The site on this MucBP domain-containing protein from Lactiplantibacillus pentosus posed a problem of mixed chemistry. Its strands and loops set leucine, valine, isoleucine and proline among lysines and acidic residues, so a binder had to cover nonpolar surface while leaving the neighboring charges either paired or in water.

Target sequence: YAKQIPQPVTASYQDENGQTLKPDVTHTGEIGAAYQTEALEIPGYDLVKTTGNASGVFTKEPQTVVYIYAKQIPQPVTASYQDENGQTLKPDVTHTGEIG

Starting design, a 93-residue minibinder: MSEEERFREYKRMFEEIAREFGGVDAETLARAFAEQRPTNPMIIADVVREFLREGKSAEEIADIVKNDPDLWYEAYMRHREAYEREMRRRAAQ

The two are predicted to dock like this:
Amino acid sequence: YAKQIPQPVTASYQDENGQTLKPDVTHTGEIGAAYQTEALEIPGYDLVKTTGNASGVFTKEPQTVVYIYAKQIPQPVTASYQDENGQTLKPDVTHTGEIG
Amino acid sequence: MSEEERFREYKRMFEEIAREFGGVDAETLARAFAEQRPTNPMIIADVVREFLREGKSAEEIADIVKNDPDLWYEAYMRHREAYEREMRRRAAQ
């Protein structure tokens, strides 16, 4: 019989527009051996979608895992403010004005 | 944050949602979301509430987040857009 050649599993890390945020990570192994890809913590970004199989086994077919990220949504600081004396400020006052 | 810490936080959140909807397996949801390394639990809670209102079980929702990335992404981004509008509104005050 013909030799079967294992094909890699490639993890890519992209924003919503398909722009690469981190270099691809290529995993190799024998057919039937397990692989595990990892999502990355990317400063300023949240993971919003994963396509493909993040874990599985190597086969004779190449496999791709795509981790898709979106920029983090800035949060107002009002719910976590403390005054100069260390007292916790109320979380809901942000919609009407400044917390003093 | 470790997977175990994510599980505990999600379990607390989903137990509250389970009380709202009755009969929802909060542990199944918490396990699935801790494993998938979710972002922004407030957005996730709103997506899960939408799926529960549609009649999906905890197991079906867990399967969506793991195995149906297009369905998950469509729902998540719709709620993320609403969340972003709310955060911008709060920041402008």
């Amino acid at each position: 019989y013909a030799k079967q050649i294992p094909q890699p599993v490639t993890a890519s890390y992209q924003d919503e527009n398909g722009q690469t945020l981190k270099p691809d990570v290529t995993h190799t192994g024998e057919i039937g051996a397990a692989y595990q890809t990892e999502a990355l913590e990317i400063p300023g970004y949240d993971l919003v979608k994963t396509t493909g199989n993040a874990s599985g086994v190597f086969t004779k077919e190449p496999q791709t895992v795509v981790y898709i990220y979106a920029k983090q949504i800035p949060q107002p600081v009002t719910a976590s403010y403390q005054d100069e004396n260390g007292q916790t400020l109320k979380p809901d006052v942000t919609h009407t004005g400044e917390i003093g | 944050m470790s997977e175990e810490e994510r599980f505990r936080e999600y379990k607390r959140m989903f137990e509250e949602i389970a009380r709202e909807f009755g009969g929802v397996d909060a542990e199944t949801l918490a396990r699935a979301f801790a494993e998938q390394r979710p972002t922004n639990p407030m957005i996730i809670a709103d997506v899960v509430r939408e799926f529960l209102r549609e009649g999906k079980s905890a197991e079906e929702i867990a399967d969506i987040v793991k195995n149906d990335p297009d369905l998950w992404y469509e729902a998540y981004m719709r709620h993320r857009e609403a969340y972003e509008r709310e955060m911008r509104r709060r920041a402008a005050q």

Nothing was measured in a lab: every structure was predicted, and every outcome was computed from the predicted interface.

## Candidate 1: V65M

V65, in helix 4 of the binder, had no lasting contact with the target. Taken alone, the V65M variant was predicted to bind less tightly than the running best, then the starting design. It could not be placed reliably on the target, and the contacts did not explain the loss.

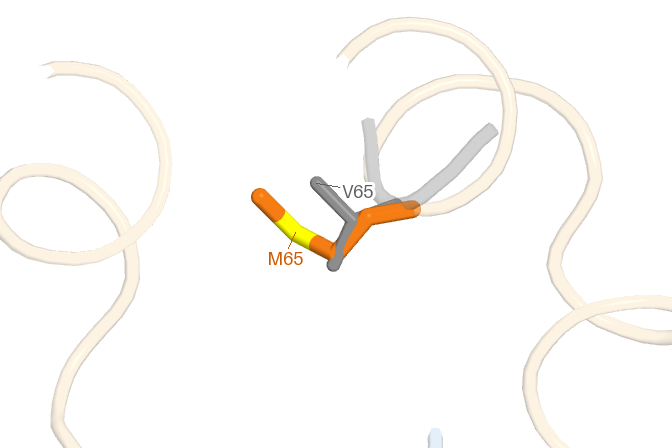
V65M laid onto the earlier pose, with the old side chain gray and the new one orange; target residues, blue in other close-ups, are too distant to be drawn. Dashes in these pictures mark polar contacts in a single prediction; the text follows the consensus of the predictions, so the two can differ.

## Candidate 2: R80K and R90V

Both mutations fell in binder helix 5, where R80 hydrogen-bonded to the backbone of target K71 and lay against target I73, while R90 rested on target P76. Together, R80K and R90V likely disfavored complex formation. No dependable binding geometry emerged, and the pair was dropped. Lysine lacks arginine's broad hydrogen-bonding head and valine lacks its reach, so either could have been responsible.

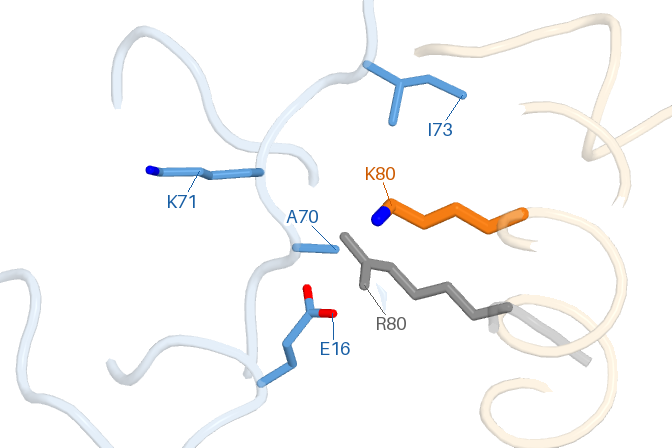
R80K with target E16, A70, K71 and I73.

## Candidate 3: Y73W

The ring of Y73, in binder helix 5, lay across target V48 and K49. Relative to the running best, Y73W seemed in the prediction to disfavor complex formation. The variant's position was uncertain, and tyrosine stayed. The larger indole may have fitted poorly against this stretch of strand.

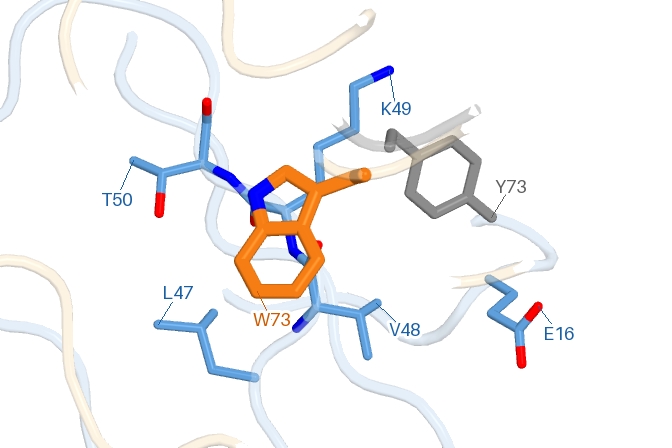
Y73W laid onto the earlier pose, with target E16 and L47 through T50.

## Candidate 4: E84D

E84, further along binder helix 5, leaned on target I73. In predicted binding, E84D against the running best came out to the advantage of the running best. No new contacts could be assigned with confidence. Aspartate keeps the charge but is one methylene shorter, so it may have offered the isoleucine too little surface.

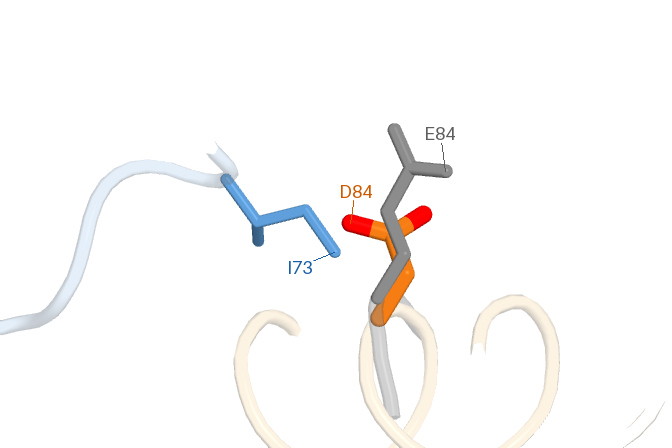
E84D laid onto the earlier pose, beside target I73.

## Candidate 5: R80W

This mutation replaced only binder R80, the partner of the target's K71 backbone and I73 side chain. On its own, the R80W variant was expected to bind less tightly than the running best. It found no convincing placement and was set aside. Tryptophan offers ample nonpolar surface, but its rigid ring probably could not reproduce arginine's reach to the backbone.

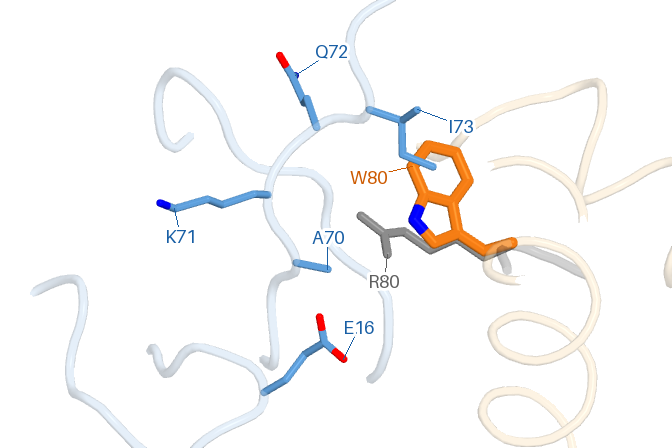
R80W laid onto the earlier pose, with target E16 and A70 through I73.

## Candidate 6: M42E

M42, in binder helix 3, made no persistent contact with the target. M42E likely favored complex formation, and the variant became the running best. E42 made no persistent contact either, so the interface offered no direct explanation. An effect on the binder's own helix or overall charge was possible.

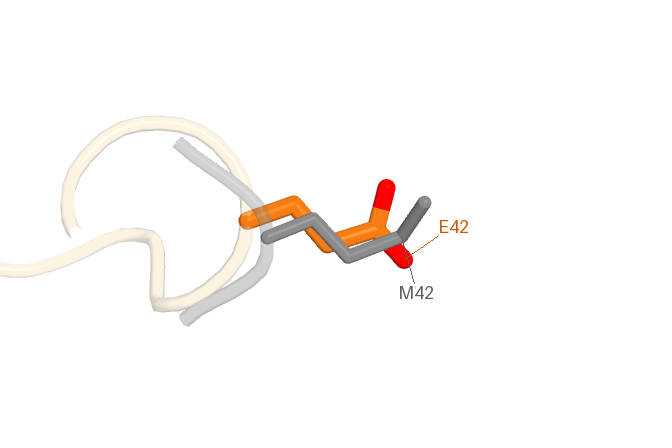
M42E, with no target residue near enough to be drawn.

## Candidate 7: M87R

M87, in binder helix 5, nestled against I73 and P76 in a target loop. Relative to the running best, now carrying E42, M87R was predicted to strongly disfavor complex formation. The complex was poorly defined, and methionine was kept. Placing a charged group against two nonpolar side chains probably cost hydration without supplying a partner.

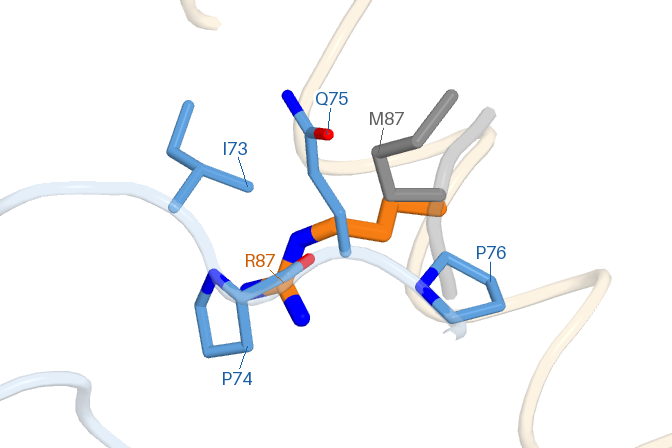
M87R laid onto the earlier pose, with target I73, P74, Q75 and P76.

## Candidate 8: N40D

N40, in a binder loop, only grazed target D46 and Q75. Between N40D and the running best, the running best held a large advantage in computed binding. The variant had no trustworthy docking arrangement. Aspartate is nearly the same shape as asparagine, which suggested repulsion between the new charge and target D46.

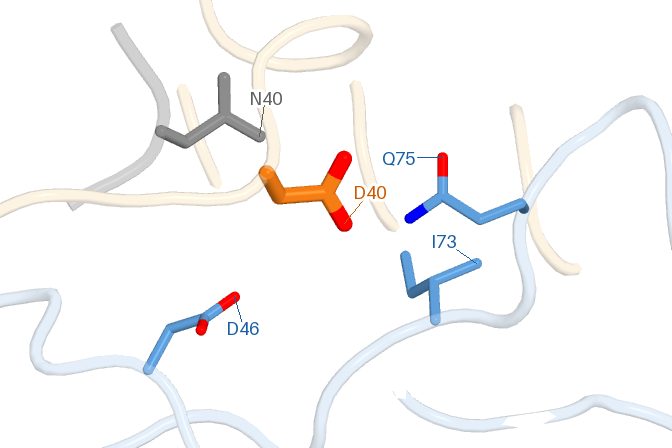
N40D with target D46, I73 and Q75.

## Candidate 9: T39E

In the running best, T39 of the same binder loop sat against target D46. Taken alone, the T39E variant was predicted to bind far less tightly than the running best. Its contacts were unresolved, and it was discarded. Glutamate may have been too long for this position, and its charge may also have clashed with the target aspartate.

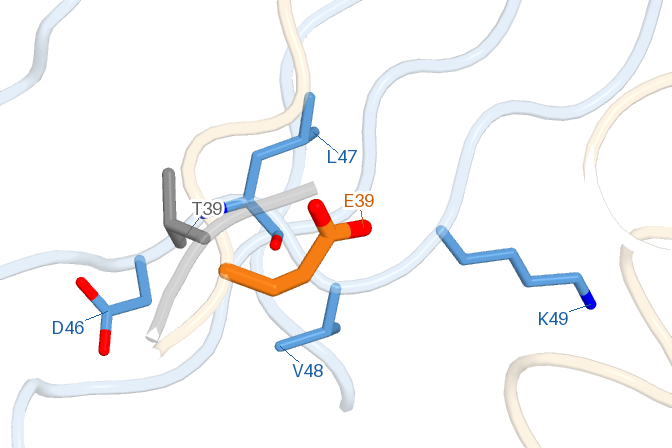
T39E laid onto the earlier pose, with target D46 through K49.

## Candidate 10: E84L

Leucine replaced binder E84 where it met target I73. E84L likely disfavored complex formation and was not kept. The prediction did not settle on a bound arrangement. Although leucine is a natural partner for isoleucine, this position may have needed a different shape, or a polar end that could face water.

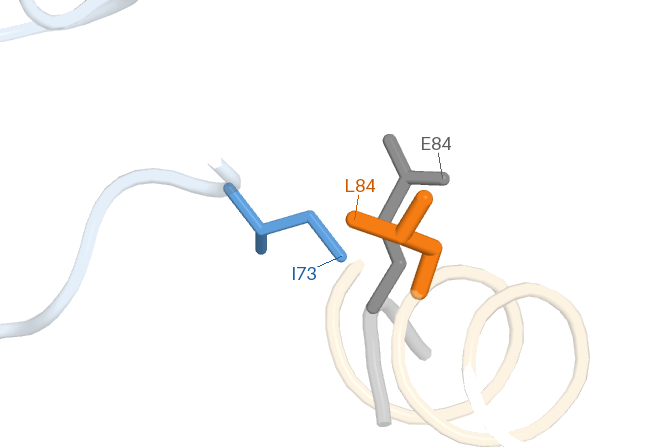
E84L laid onto the earlier pose, beside target I73.

## Candidate 11: T39M

Binder T39, next to target D46, was exchanged for a long, uncharged side chain. Relative to the running best, T39M appeared in the modelling to disfavor complex formation sharply. The binder could not be positioned with confidence, and threonine remained. Since both glutamate and methionine lost, charge alone seemed insufficient as a reason; the loop probably needed threonine's compact shape or its hydroxyl.

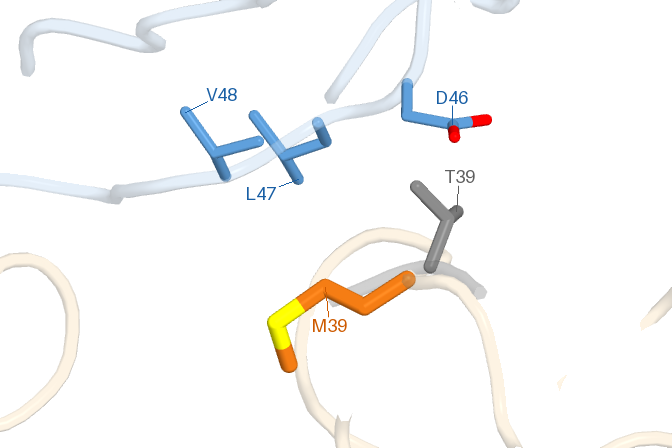
T39M laid onto the earlier pose, with target D46, L47 and V48.

## Candidate 12: R37H

R37, also in the binder loop, formed a salt bridge with target E38. For predicted binding, R37H against the running best gave a wide advantage to the running best. No reliable interface was obtained. Histidine, shorter and mostly neutral, may have given up the salt bridge while still leaving a bulky group in the loop.

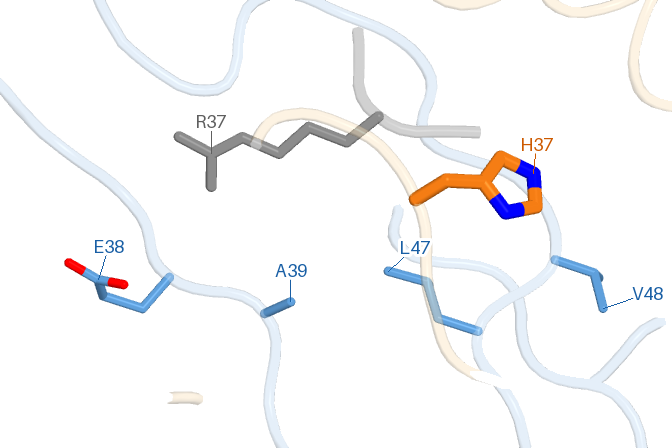
R37H with target E38, A39, L47 and V48.

## Candidate 13: R80P

In the running best, binder R80 touched target A70 and I73 and hydrogen-bonded to the backbone of target K71. By itself, the R80P variant was expected to bind much less tightly than the running best. Its placement was indeterminate, and arginine was retained. Proline cannot donate that hydrogen bond, and it probably distorted helix 5 as well.

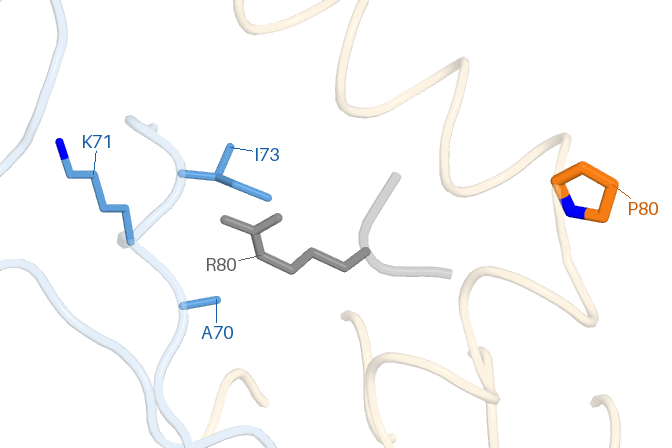
R80P laid onto the earlier pose, with target A70, K71 and I73.

## Candidate 14: R37E and N40D

Two acids entered the binder loop, replacing R37, which paired with target E38, and N40, which brushed target D46 and Q75. R37E with N40D likely disfavored complex formation by a large margin. Neither new residue could be located reliably against the target, and both were dropped. Repulsion from the target's acids was plausible, but N40D alone had already lost heavily, so the share due to R37E was unknown.

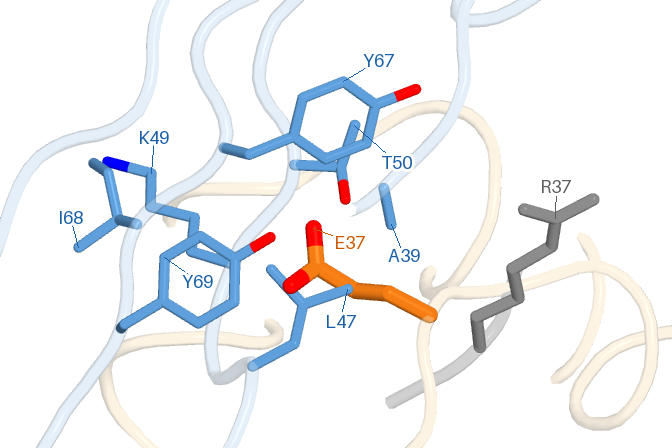
R37E laid onto the earlier pose, with target residues including A39, L47, K49 and T50.

## Candidate 15: R37G and V65M

These mutations removed the side chain of binder R37, the salt-bridge partner of target E38, and lengthened binder V65, which had no regular target contact. Relative to the running best, the pair was predicted to strongly favor complex formation, and both were carried forward with E42.

G37 lightly touched target A39 and L47, while M65 stayed without a regular partner. Elsewhere, binder Y73 gained a hydrogen bond to target E16. Glycine's small size and backbone freedom may have let the loop settle in a way that histidine and glutamate could not. V65M had lost on the starting design, but neither mutation was tested alone on this background, so the gain belonged to the pair.

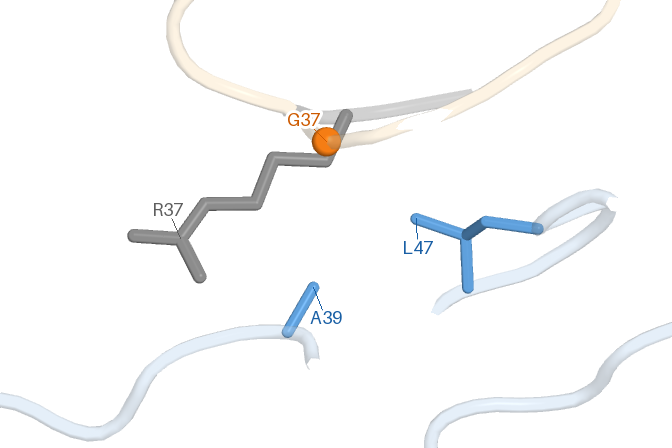
R37G, with the old binder laid onto the new pose, beside target A39 and L47.

## Candidate 16: E84H

Binder E84 still rested against target I73 in the new running best. E84H against that design gave the advantage in predicted binding to the variant, which became the running best. H84 lay against the same isoleucine, so no new partner explained the gain. A flat ring with polar edges may have suited this spot better than short aspartate or wholly nonpolar leucine, though those were tried on earlier backgrounds.

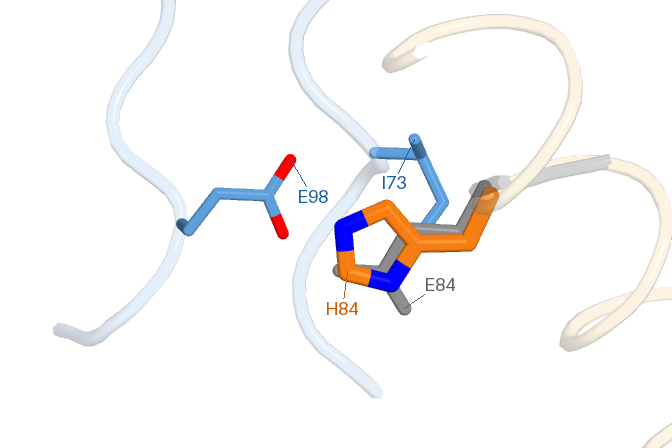
E84H with target I73 and E98.

## Candidate 17: D70T and Y76Q

In binder helix 5, D70 formed a salt bridge with target K49, and Y76 covered target V48. Taken together, D70T and Y76Q gave a variant predicted to bind far less tightly than the running best. It lacked a well-defined position on the target and was not kept. Threonine removed the charge and glutamine removed the aromatic ring; either loss, or both, could have caused the drop.

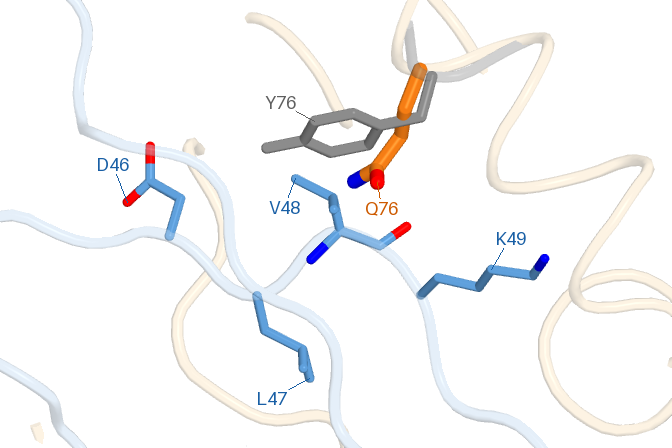
Y76Q laid onto the earlier pose, with target D46 through K49.

## The overall best design

The best design carried R37G, M42E, V65M and E84H, and its predicted binding was far better than that of the start.

Final sequence: MSEEERFREYKRMFEEIAREFGGVDAETLARAFAEQGPTNPEIIADVVREFLREGKSAEEIADIMKNDPDLWYEAYMRHREAYHREMRRRAAQ

Its interface was modelled with confidence. Helix 5 ran from target K49 to target P76, while the binder loop gathered around target L47. There, binder P38 made a backbone-to-backbone hydrogen bond with target L47 and touched target L40 and E41, and binder T39 lay against L47 and hydrogen-bonded to its backbone. Binder Q36 also touched target L47 and hydrogen-bonded to target T50, and the backbone of binder M1 hydrogen-bonded to target E41.

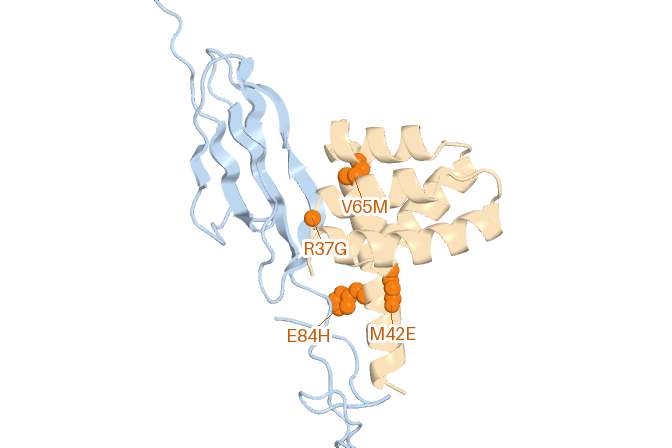
The final complex, with the target pale blue, the binder pale orange and the side chains that differ from the start as orange spheres.

## What this target wanted from a binder

The predictions favored a helix that covered two nonpolar patches and met the polar groups beside them. At target V48 and K49, that meant binder P69, Y73, Y76 and M77 for packing, an acid at binder position 70 for the lysine, and Y73's hydrogen bond to target E16. At the target's I73 to P76 loop, it meant binder R80 reaching the nearby K71 backbone, Y83 hydrogen-bonding to target Q75, histidine at 84 and nonpolar methionine at 87. Several of these roles rested on modelled contacts or paired mutations only.

In the binder loop, the predictions favored compact, uncharged residues: glycine at 37 (gained together with M65), threonine at 39 and asparagine at 40. Away from the interface, they preferred glutamate at 42. They argued against acids near target D46, long side chains at binder position 39, tryptophan at 73, replacement of R80, aspartate or leucine at 84, arginine at 87, and giving up D70 and Y76 together.